The target is a bacterial PBP domain-containing protein.

Target sequence: MIKIYLRCLLGTLWLCVVSPGFAEDTPVVVVNSITYPNAFLSQNAITAIFGMRLRKWEDGSPIKVFVMPDGNPIHIAFSKYVLRVFPYQLRSAWNRLVFSGTGEEPMIVESEEKMREAISSTPGAIGYLSRSMLNESVKAISND

Starting minibinder sequence: NNLTEKEMRKIVKYIFEDLGVKDFDDLFDYIEEYLKKKVSEKNKPKYQFKIYDLVSEYIEEQEQ

Structure prediction before any mutation:
Amino acid sequence: MIKIYLRCLLGTLWLCVVSPGFAEDTPVVVVNSITYPNAFLSQNAITAIFGMRLRKWEDGSPIKVFVMPDGNPIHIAFSKYVLRVFPYQLRSAWNRLVFSGTGEEPMIVESEEKMREAISSTPGAIGYLSRSMLNESVKAISND
Amino acid sequence: NNLTEKEMRKIVKYIFEDLGVKDFDDLFDYIEEYLKKKVSEKNKPKYQFKIYDLVSEYIEEQEQ
Repeated sequence: MIKIYLRCLLGTLWLCVVSPGFAEDTPVVVVNSITYPNAFLSQNAITAIFGMRLRKWEDGSPIKVFVMPDGNPIHIAFSKYVLRVFPYQLRSAWNRLVFSGTGEEPMIVESEEKMREAISSTPGAIGYLSRSMLNESVKAISND
Repeated sequence: NNLTEKEMRKIVKYIFEDLGVKDFDDLFDYIEEYLKKKVSEKNKPKYQFKIYDLVSEYIEEQEQ
């Protein structure tokens, strides 16, 4: 009896296979390709940058952080799977910096097309895009 | 004025093993205060990136 159920469950799951690549749809960090030629940022550097705690590149030039609105699905995926925080936690952290006068919030773009345009045209820019939105106008960053 | 990789690795160990920091805000605060005392403002971003790389490395080593 139990063995028959296990075989049926496996067969049913076989017909309704959930893509094992769901995590591969996670947005990737992108930078202005002219201003930041290095291809590597550590996870803690990415967290500090998008948390608005790390404000200058290694050469001292300003980091220009772009994000999408808090309710945007790409922003939600980036926050949860890349930064490992909920969007409201990220907003709260930015609000604390602005309120205390010790930092700024990121610049807001409304779409992935506008994200790509802002990053490609802005020296020192960093943001994120889904993999399908990547092209040669921006540089994708590999993180460990 | 100049930090060696060995000195930076010692600070990373100190932050986690002796201070027991577990919050990334406290981590960033400590690193910012440390660098403010040890390096010039011109060099501070360079060492911030290096230390954050070493933090990631330390965490990965502890997960093994």

Every structure and effect described here is a prediction, and none rests on a binding measurement.

What happens if the first candidate changes the binder's phenylalanine 49 to tyrosine? The substitution is expected to make little difference, so the starting sequence remains the working design. Phe49, in the binder's third helix, rests against target Leu41, Ala45, Ile49, Leu54, Trp57 and Glu58. Tyrosine keeps an aromatic ring for this largely nonpolar patch, which may explain the tolerance, although its own placement is uncertain.

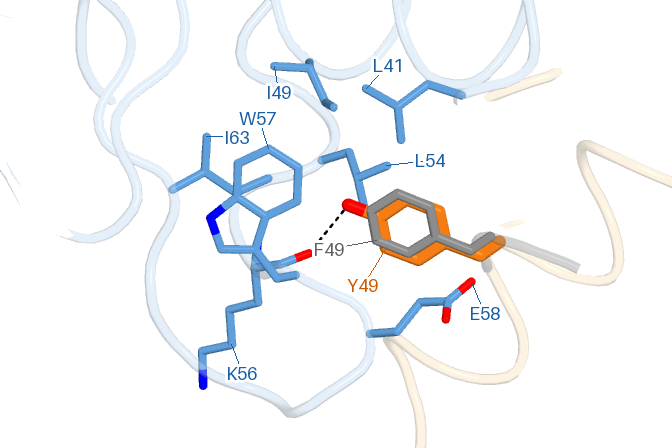
Binder phenylalanine 49 to tyrosine near target Leu41, Leu54 and Trp57, with the old side chain gray, the new one orange and target residues blue. Here and below, any dashes link polar atoms that lie close in one sampled model; the discussion ignores those that don't recur across predictions.

How does changing the binder's tyrosine 52 to tryptophan compare? This one is expected to hurt and is dropped. Tyr52, also in the third helix, lies against target Asn44, Ala45, Ala48 and Leu54. The candidate yields no reliable bound structure, but a plausible reading is that the larger double ring fits poorly against the small alanines of the target helix.

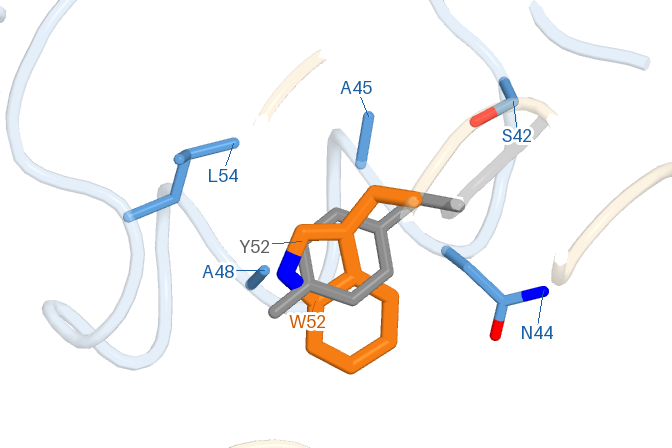
Binder tyrosine 52 to tryptophan, with target Asn44, Ala45, Ala48 and Leu54.

What if the binder's second helix takes aspartate 25 to glycine and glutamate 32 to arginine? The pair is expected to hurt, and the working design stands. Binder Asp25 forms salt bridges with target Arg53 and Arg96, and binder Glu32 also pairs with Arg53. The new contacts are uncertain. Removing both acids and adding a positive charge probably suits these arginines poorly, and glycine may loosen the helix, but the effects cannot be separated.

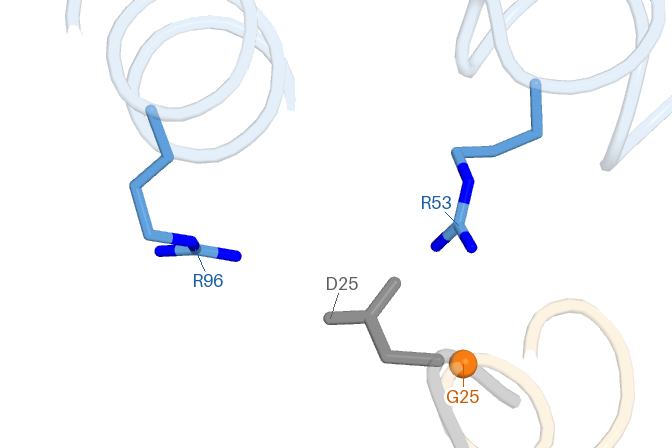
Binder aspartate 25 to glycine, overlaid on the earlier pose beside target Arg53 and Arg96.

What comes of changing serine 56 to aspartate in the binder's third helix? It is expected to help greatly, and this candidate becomes the working design. The serine hydrogen-bonds to target Asn44. Aspartate does so too, while adding hydrogen bonds to the backbone of target Gln43 and Asn44 and nestling against Ser42 and Gln43. Backbone NH groups at the start of a helix are good partners for a carboxylate, which likely explains the gain. Binder Phe24 also picks up contact with target Val85.

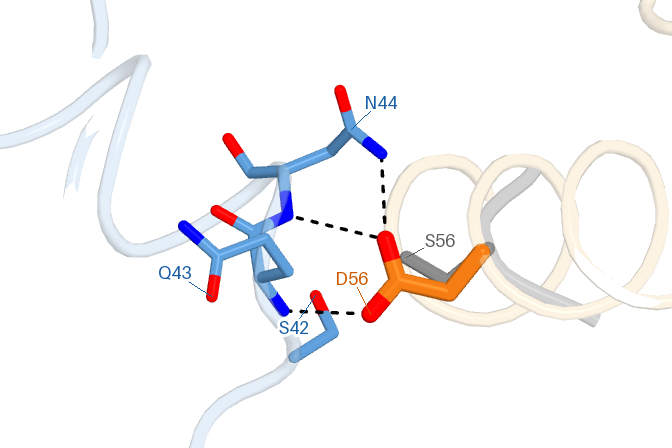
Binder serine 56 to aspartate, with target Ser42, Gln43 and Asn44.

How does the binder fare with leucine 27 to phenylalanine and isoleucine 59 to asparagine? Together they are expected to hurt badly, so neither is kept. Leu27, in the second helix, and Ile59, in the third, only graze target Asn44, and the candidate cannot be placed reliably. Such light contacts do not explain the loss; disturbed packing between the binder's own helices is one possibility.

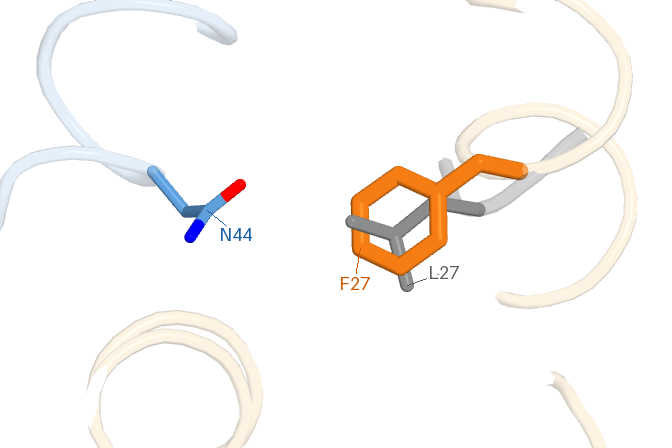
Binder leucine 27 to phenylalanine beside target Asn44.

What about glutamate 32 to glycine with tyrosine 52 to histidine in the binder? This combination is expected to hurt severely and is set aside. It removes the acid that pairs with target Arg53 and the ring that covers target Asn44, Ala45, Ala48 and Leu54. No dependable pose emerges. The smaller, more polar histidine may cover that surface poorly, and glycine may destabilize the second helix.

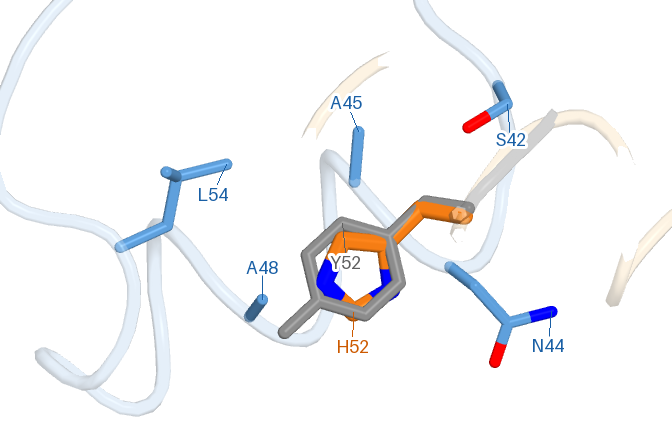
Binder tyrosine 52 to histidine, superimposed on the earlier pose near target Asn44, Ala45, Ala48 and Leu54.

What follows from changing the binder's glutamate 32 to aspartate and lysine 46 to histidine? The substitutions are expected to hurt and are not carried forward. The shorter Asp32 loses the salt bridge to target Arg53, while His46, in the third helix, hydrogen-bonds to target Glu58, which the lysine only brushes. Binder Phe24, Asp25 and Phe28 gain contact with target Gln89, Ala93 and Asn44, respectively, and binder Phe49 loses target Ile49. These mixed changes give no clear cause, but they show that a new hydrogen bond does not guarantee a better design.

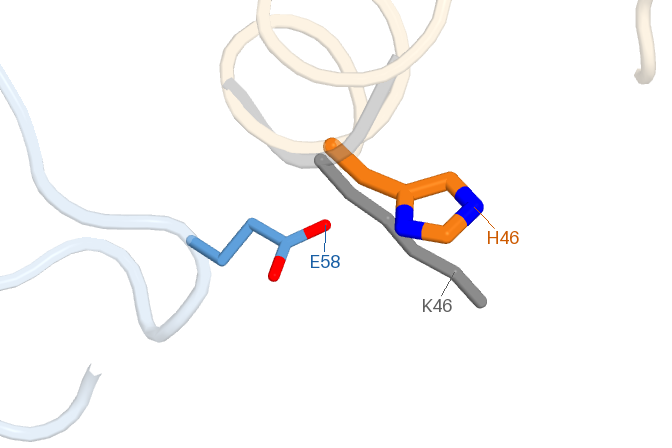
Binder lysine 46 to histidine beside target Glu58.

Suppose the binder takes phenylalanine 28 to glutamine and phenylalanine 49 to leucine: what then? That is expected to hurt a great deal, leaving the working design unchanged. Phe28, in the second helix, sits against target Thr47, Ala48 and Arg53, while Phe49 covers the patch around target Leu54 and Trp57. The new side chains have no trustworthy placement. Losing both rings probably buries less nonpolar surface, though the share of each is unknown.

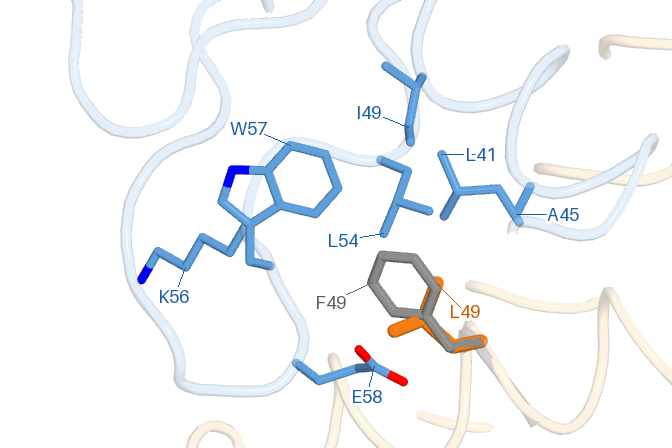
Binder phenylalanine 49 to leucine, laid over the earlier pose among target Leu41, Leu54 and Trp57.

What is the effect of phenylalanine 49 to lysine with aspartate 53 to asparagine, both in the binder's third helix? They are expected to hurt markedly and are discarded. In the working design, Asp53 hydrogen-bonds to target Ser42, something asparagine could also do. Lysine, however, brings a charge to the mostly nonpolar patch around target Leu41 and Leu54. That makes it the likelier cause, although the candidate's bound arrangement is unresolved.

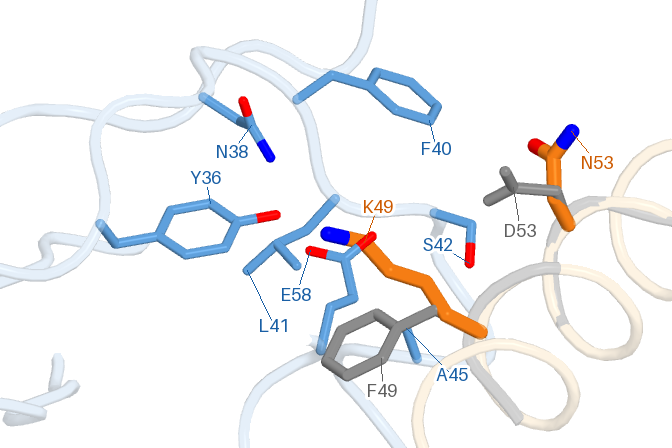
Binder phenylalanine 49 to lysine and aspartate 53 to asparagine, overlaid on the earlier pose near target Leu41, Ser42, Ala45 and Glu58.

And what does the binder's aspartate 53 to asparagine do alone? It is expected to have no appreciable effect, so aspartate stays. Either side chain hydrogen-bonds to target Ser42, suggesting that the charge is dispensable here. This also points to lysine as the main problem in the previous candidate.

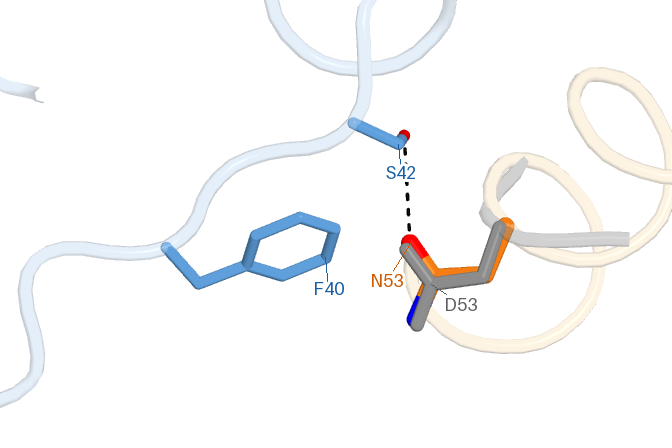
Binder aspartate 53 to asparagine, with target Phe40 and Ser42.

How does the binder respond to phenylalanine 28 to tyrosine plus aspartate 56 to histidine? The pair is expected to hurt greatly and is rejected. Tyrosine adds a hydroxyl to the ring lying on target Thr47, Ala48 and Arg53. Histidine replaces the carboxylate that bonds to the backbone of target Gln43 and Asn44. Losing those bonds is a plausible cause, but the pose is uncertain and tyrosine may contribute.

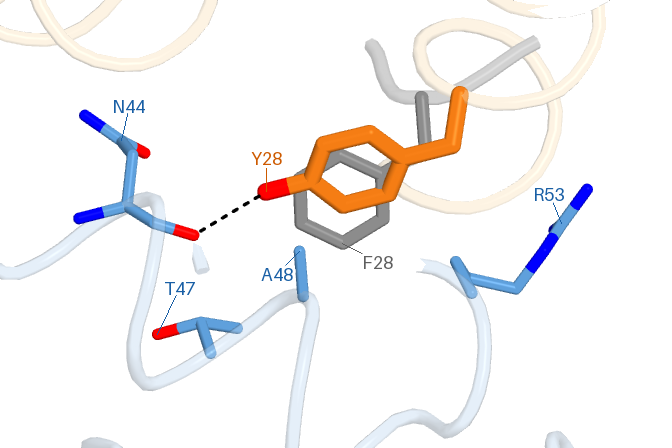
Binder phenylalanine 28 to tyrosine, with target Asn44, Thr47, Ala48 and Arg53.

What if a candidate combines the binder's phenylalanine 49 to methionine and tyrosine 52 to phenylalanine? These are expected to hurt substantially, and the working design holds. Both original rings touch target Ala45 and Leu54, and their replacements cannot be located with confidence. Methionine gives up a flat, rigid surface and phenylalanine gives up a hydroxyl. Either could matter, so hydrophobicity alone seems insufficient for this pair.

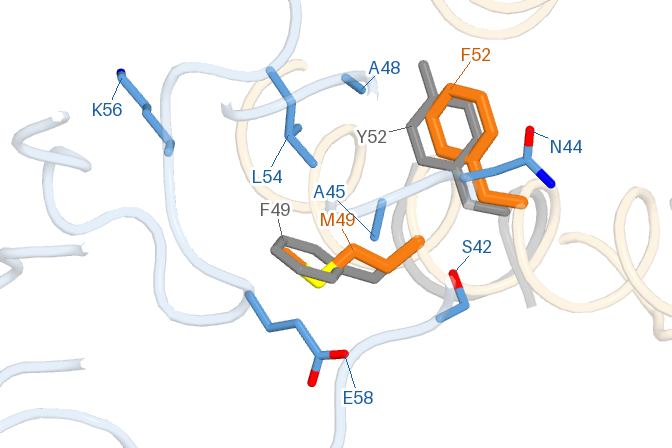
Binder phenylalanine 49 to methionine and tyrosine 52 to phenylalanine, with target Asn44, Ala45, Ala48 and Leu54.

Where do glutamate 32 to aspartate and valine 55 to alanine leave the binder? They are expected to help, and both enter the working design. Asp32 again loses the salt bridge to target Arg53, and Ala55, in the third helix, only skims target Asn44, against which valine packs. Meanwhile, binder Phe24 gains target Gln89 and Leu90, binder Asp25 settles against target Arg53, and binder Phe49 loses target Ile49. The smaller side chains may let the binder seat differently. Since Asp32 also appears in a candidate expected to hurt, the accompanying substitution seems to matter.

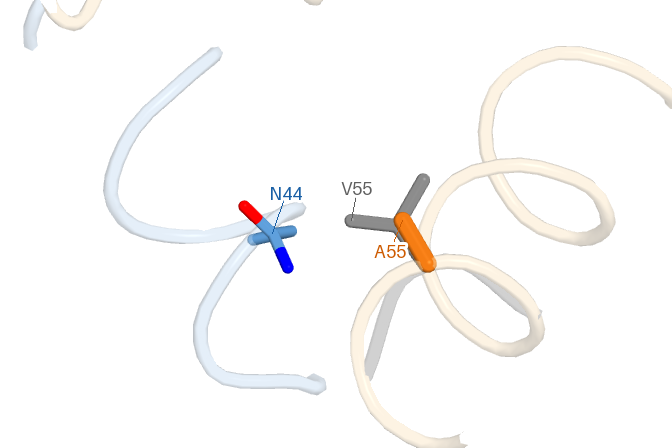
Binder valine 55 to alanine beside target Asn44, with the old binder laid onto the new pose.

What results from serine 40 to lysine together with aspartate 53 to asparagine in the binder? They are expected to leave things about the same, and neither is adopted. Position 40 lies in a loop and makes no lasting target contact with either side chain. Asn53 preserves the hydrogen bond to target Ser42. Binder Asp29 stops packing against target Arg53, with little apparent consequence.

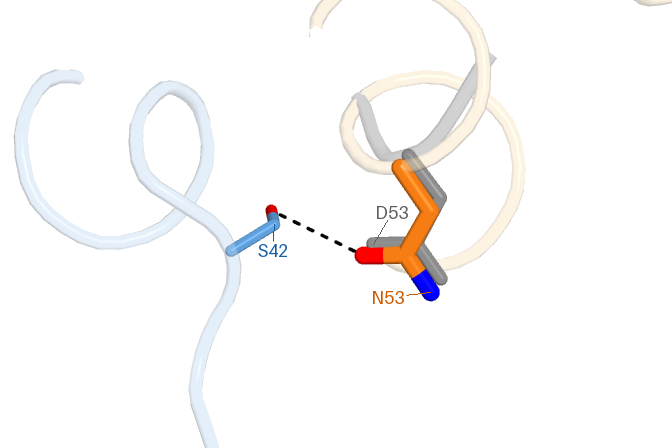
Binder aspartate 53 to asparagine beside target Ser42.

How do the binder's leucine 27 to methionine and proline 45 to alanine play out? The two are expected to help and join the working design. Met27 rests against target Asn44, which leucine scarcely reaches. Binder Ala45, in the third helix, keeps the proline's contact with target Lys56, and nearby binder Gln48 gains a hydrogen bond to the backbone of target Arg53. Methionine's flexible reach, a backbone freed from proline's ring, or both could account for the improvement.

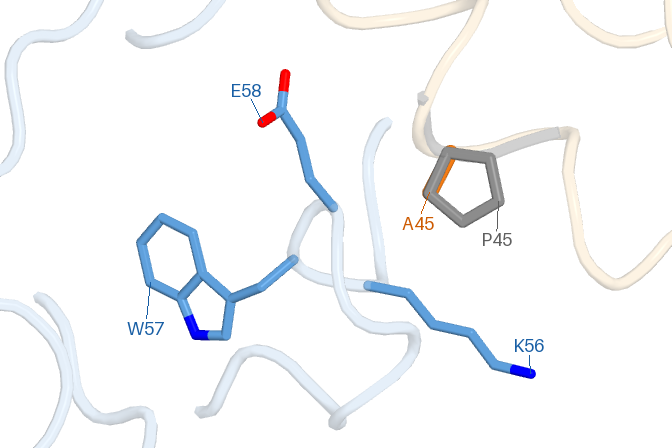
Binder proline 45 to alanine, with target Lys56, Trp57 and Glu58.

What happens with isoleucine 11 to phenylalanine and phenylalanine 28 to tyrosine in the binder? This pairing is expected to hurt and is not kept. Position 11, in the first helix, has no stable target contact before or after. Tyr28 retains the ring's contacts with target Asn44, Thr47, Ala48 and Arg53 and adds hydrogen bonds to Asn44, including its backbone. Binder Asp56 trades packing against target Ser42 for a hydrogen bond, and binder Asp29 no longer packs against target Arg53. The contacts leave the loss unexplained; burying the hydroxyl may be costly, or Phe11 may crowd the binder's core.

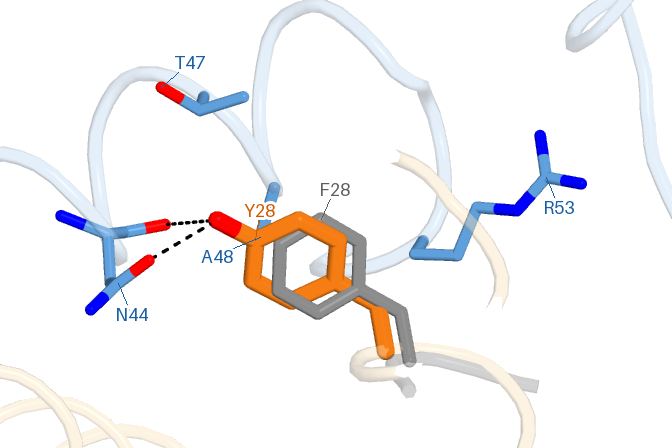
Binder phenylalanine 28 to tyrosine among target Asn44, Thr47, Ala48 and Arg53.

The best design overall carries leucine 27 to methionine, glutamate 32 to aspartate, proline 45 to alanine, valine 55 to alanine and serine 56 to aspartate. Together these are expected to help greatly relative to the start, and the interface is predicted with confidence.

Final sequence: NNLTEKEMRKIVKYIFEDLGVKDFDDMFDYIDEYLKKKVSEKNKAKYQFKIYDLADEYIEEQEQ

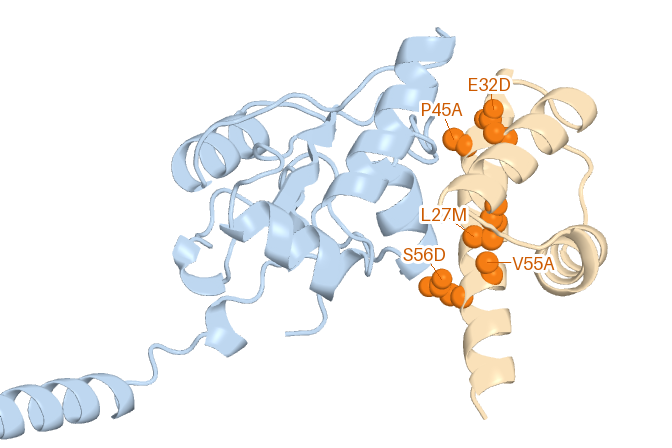
The final complex, with the target pale blue, the binder pale orange and side chains that differ from the start as orange spheres.

The predictions most clearly favor aspartate at binder position 56, bonding to the backbone of target Gln43 and Asn44. They also favor the binder's aromatic set of Phe28, Phe49 and Tyr52 over the surface around target Ala45, Ala48 and Leu54, with tyrosine tolerated at 49. Binder Phe24 extends this packing toward target Val85 and Leu90. Acids at binder positions 25 and 29 pair with target Arg53, and the former also with Arg96, whereas a salt bridge from position 32 appears optional. Binder position 53 accepts aspartate or asparagine as a partner for target Ser42. The binder's Met27, Asp32, Ala45 and Ala55 are favored, though only on the evidence of paired substitutions.

The predictions disfavor tryptophan at binder position 52, along with combinations that strip aromatic rings from 28 or 49, replace Tyr52 or Asp56, or put positive charge near the target's arginines or its nonpolar patch. Even lightly touching positions, such as the binder's 27 and 59, call for care when size or polarity changes.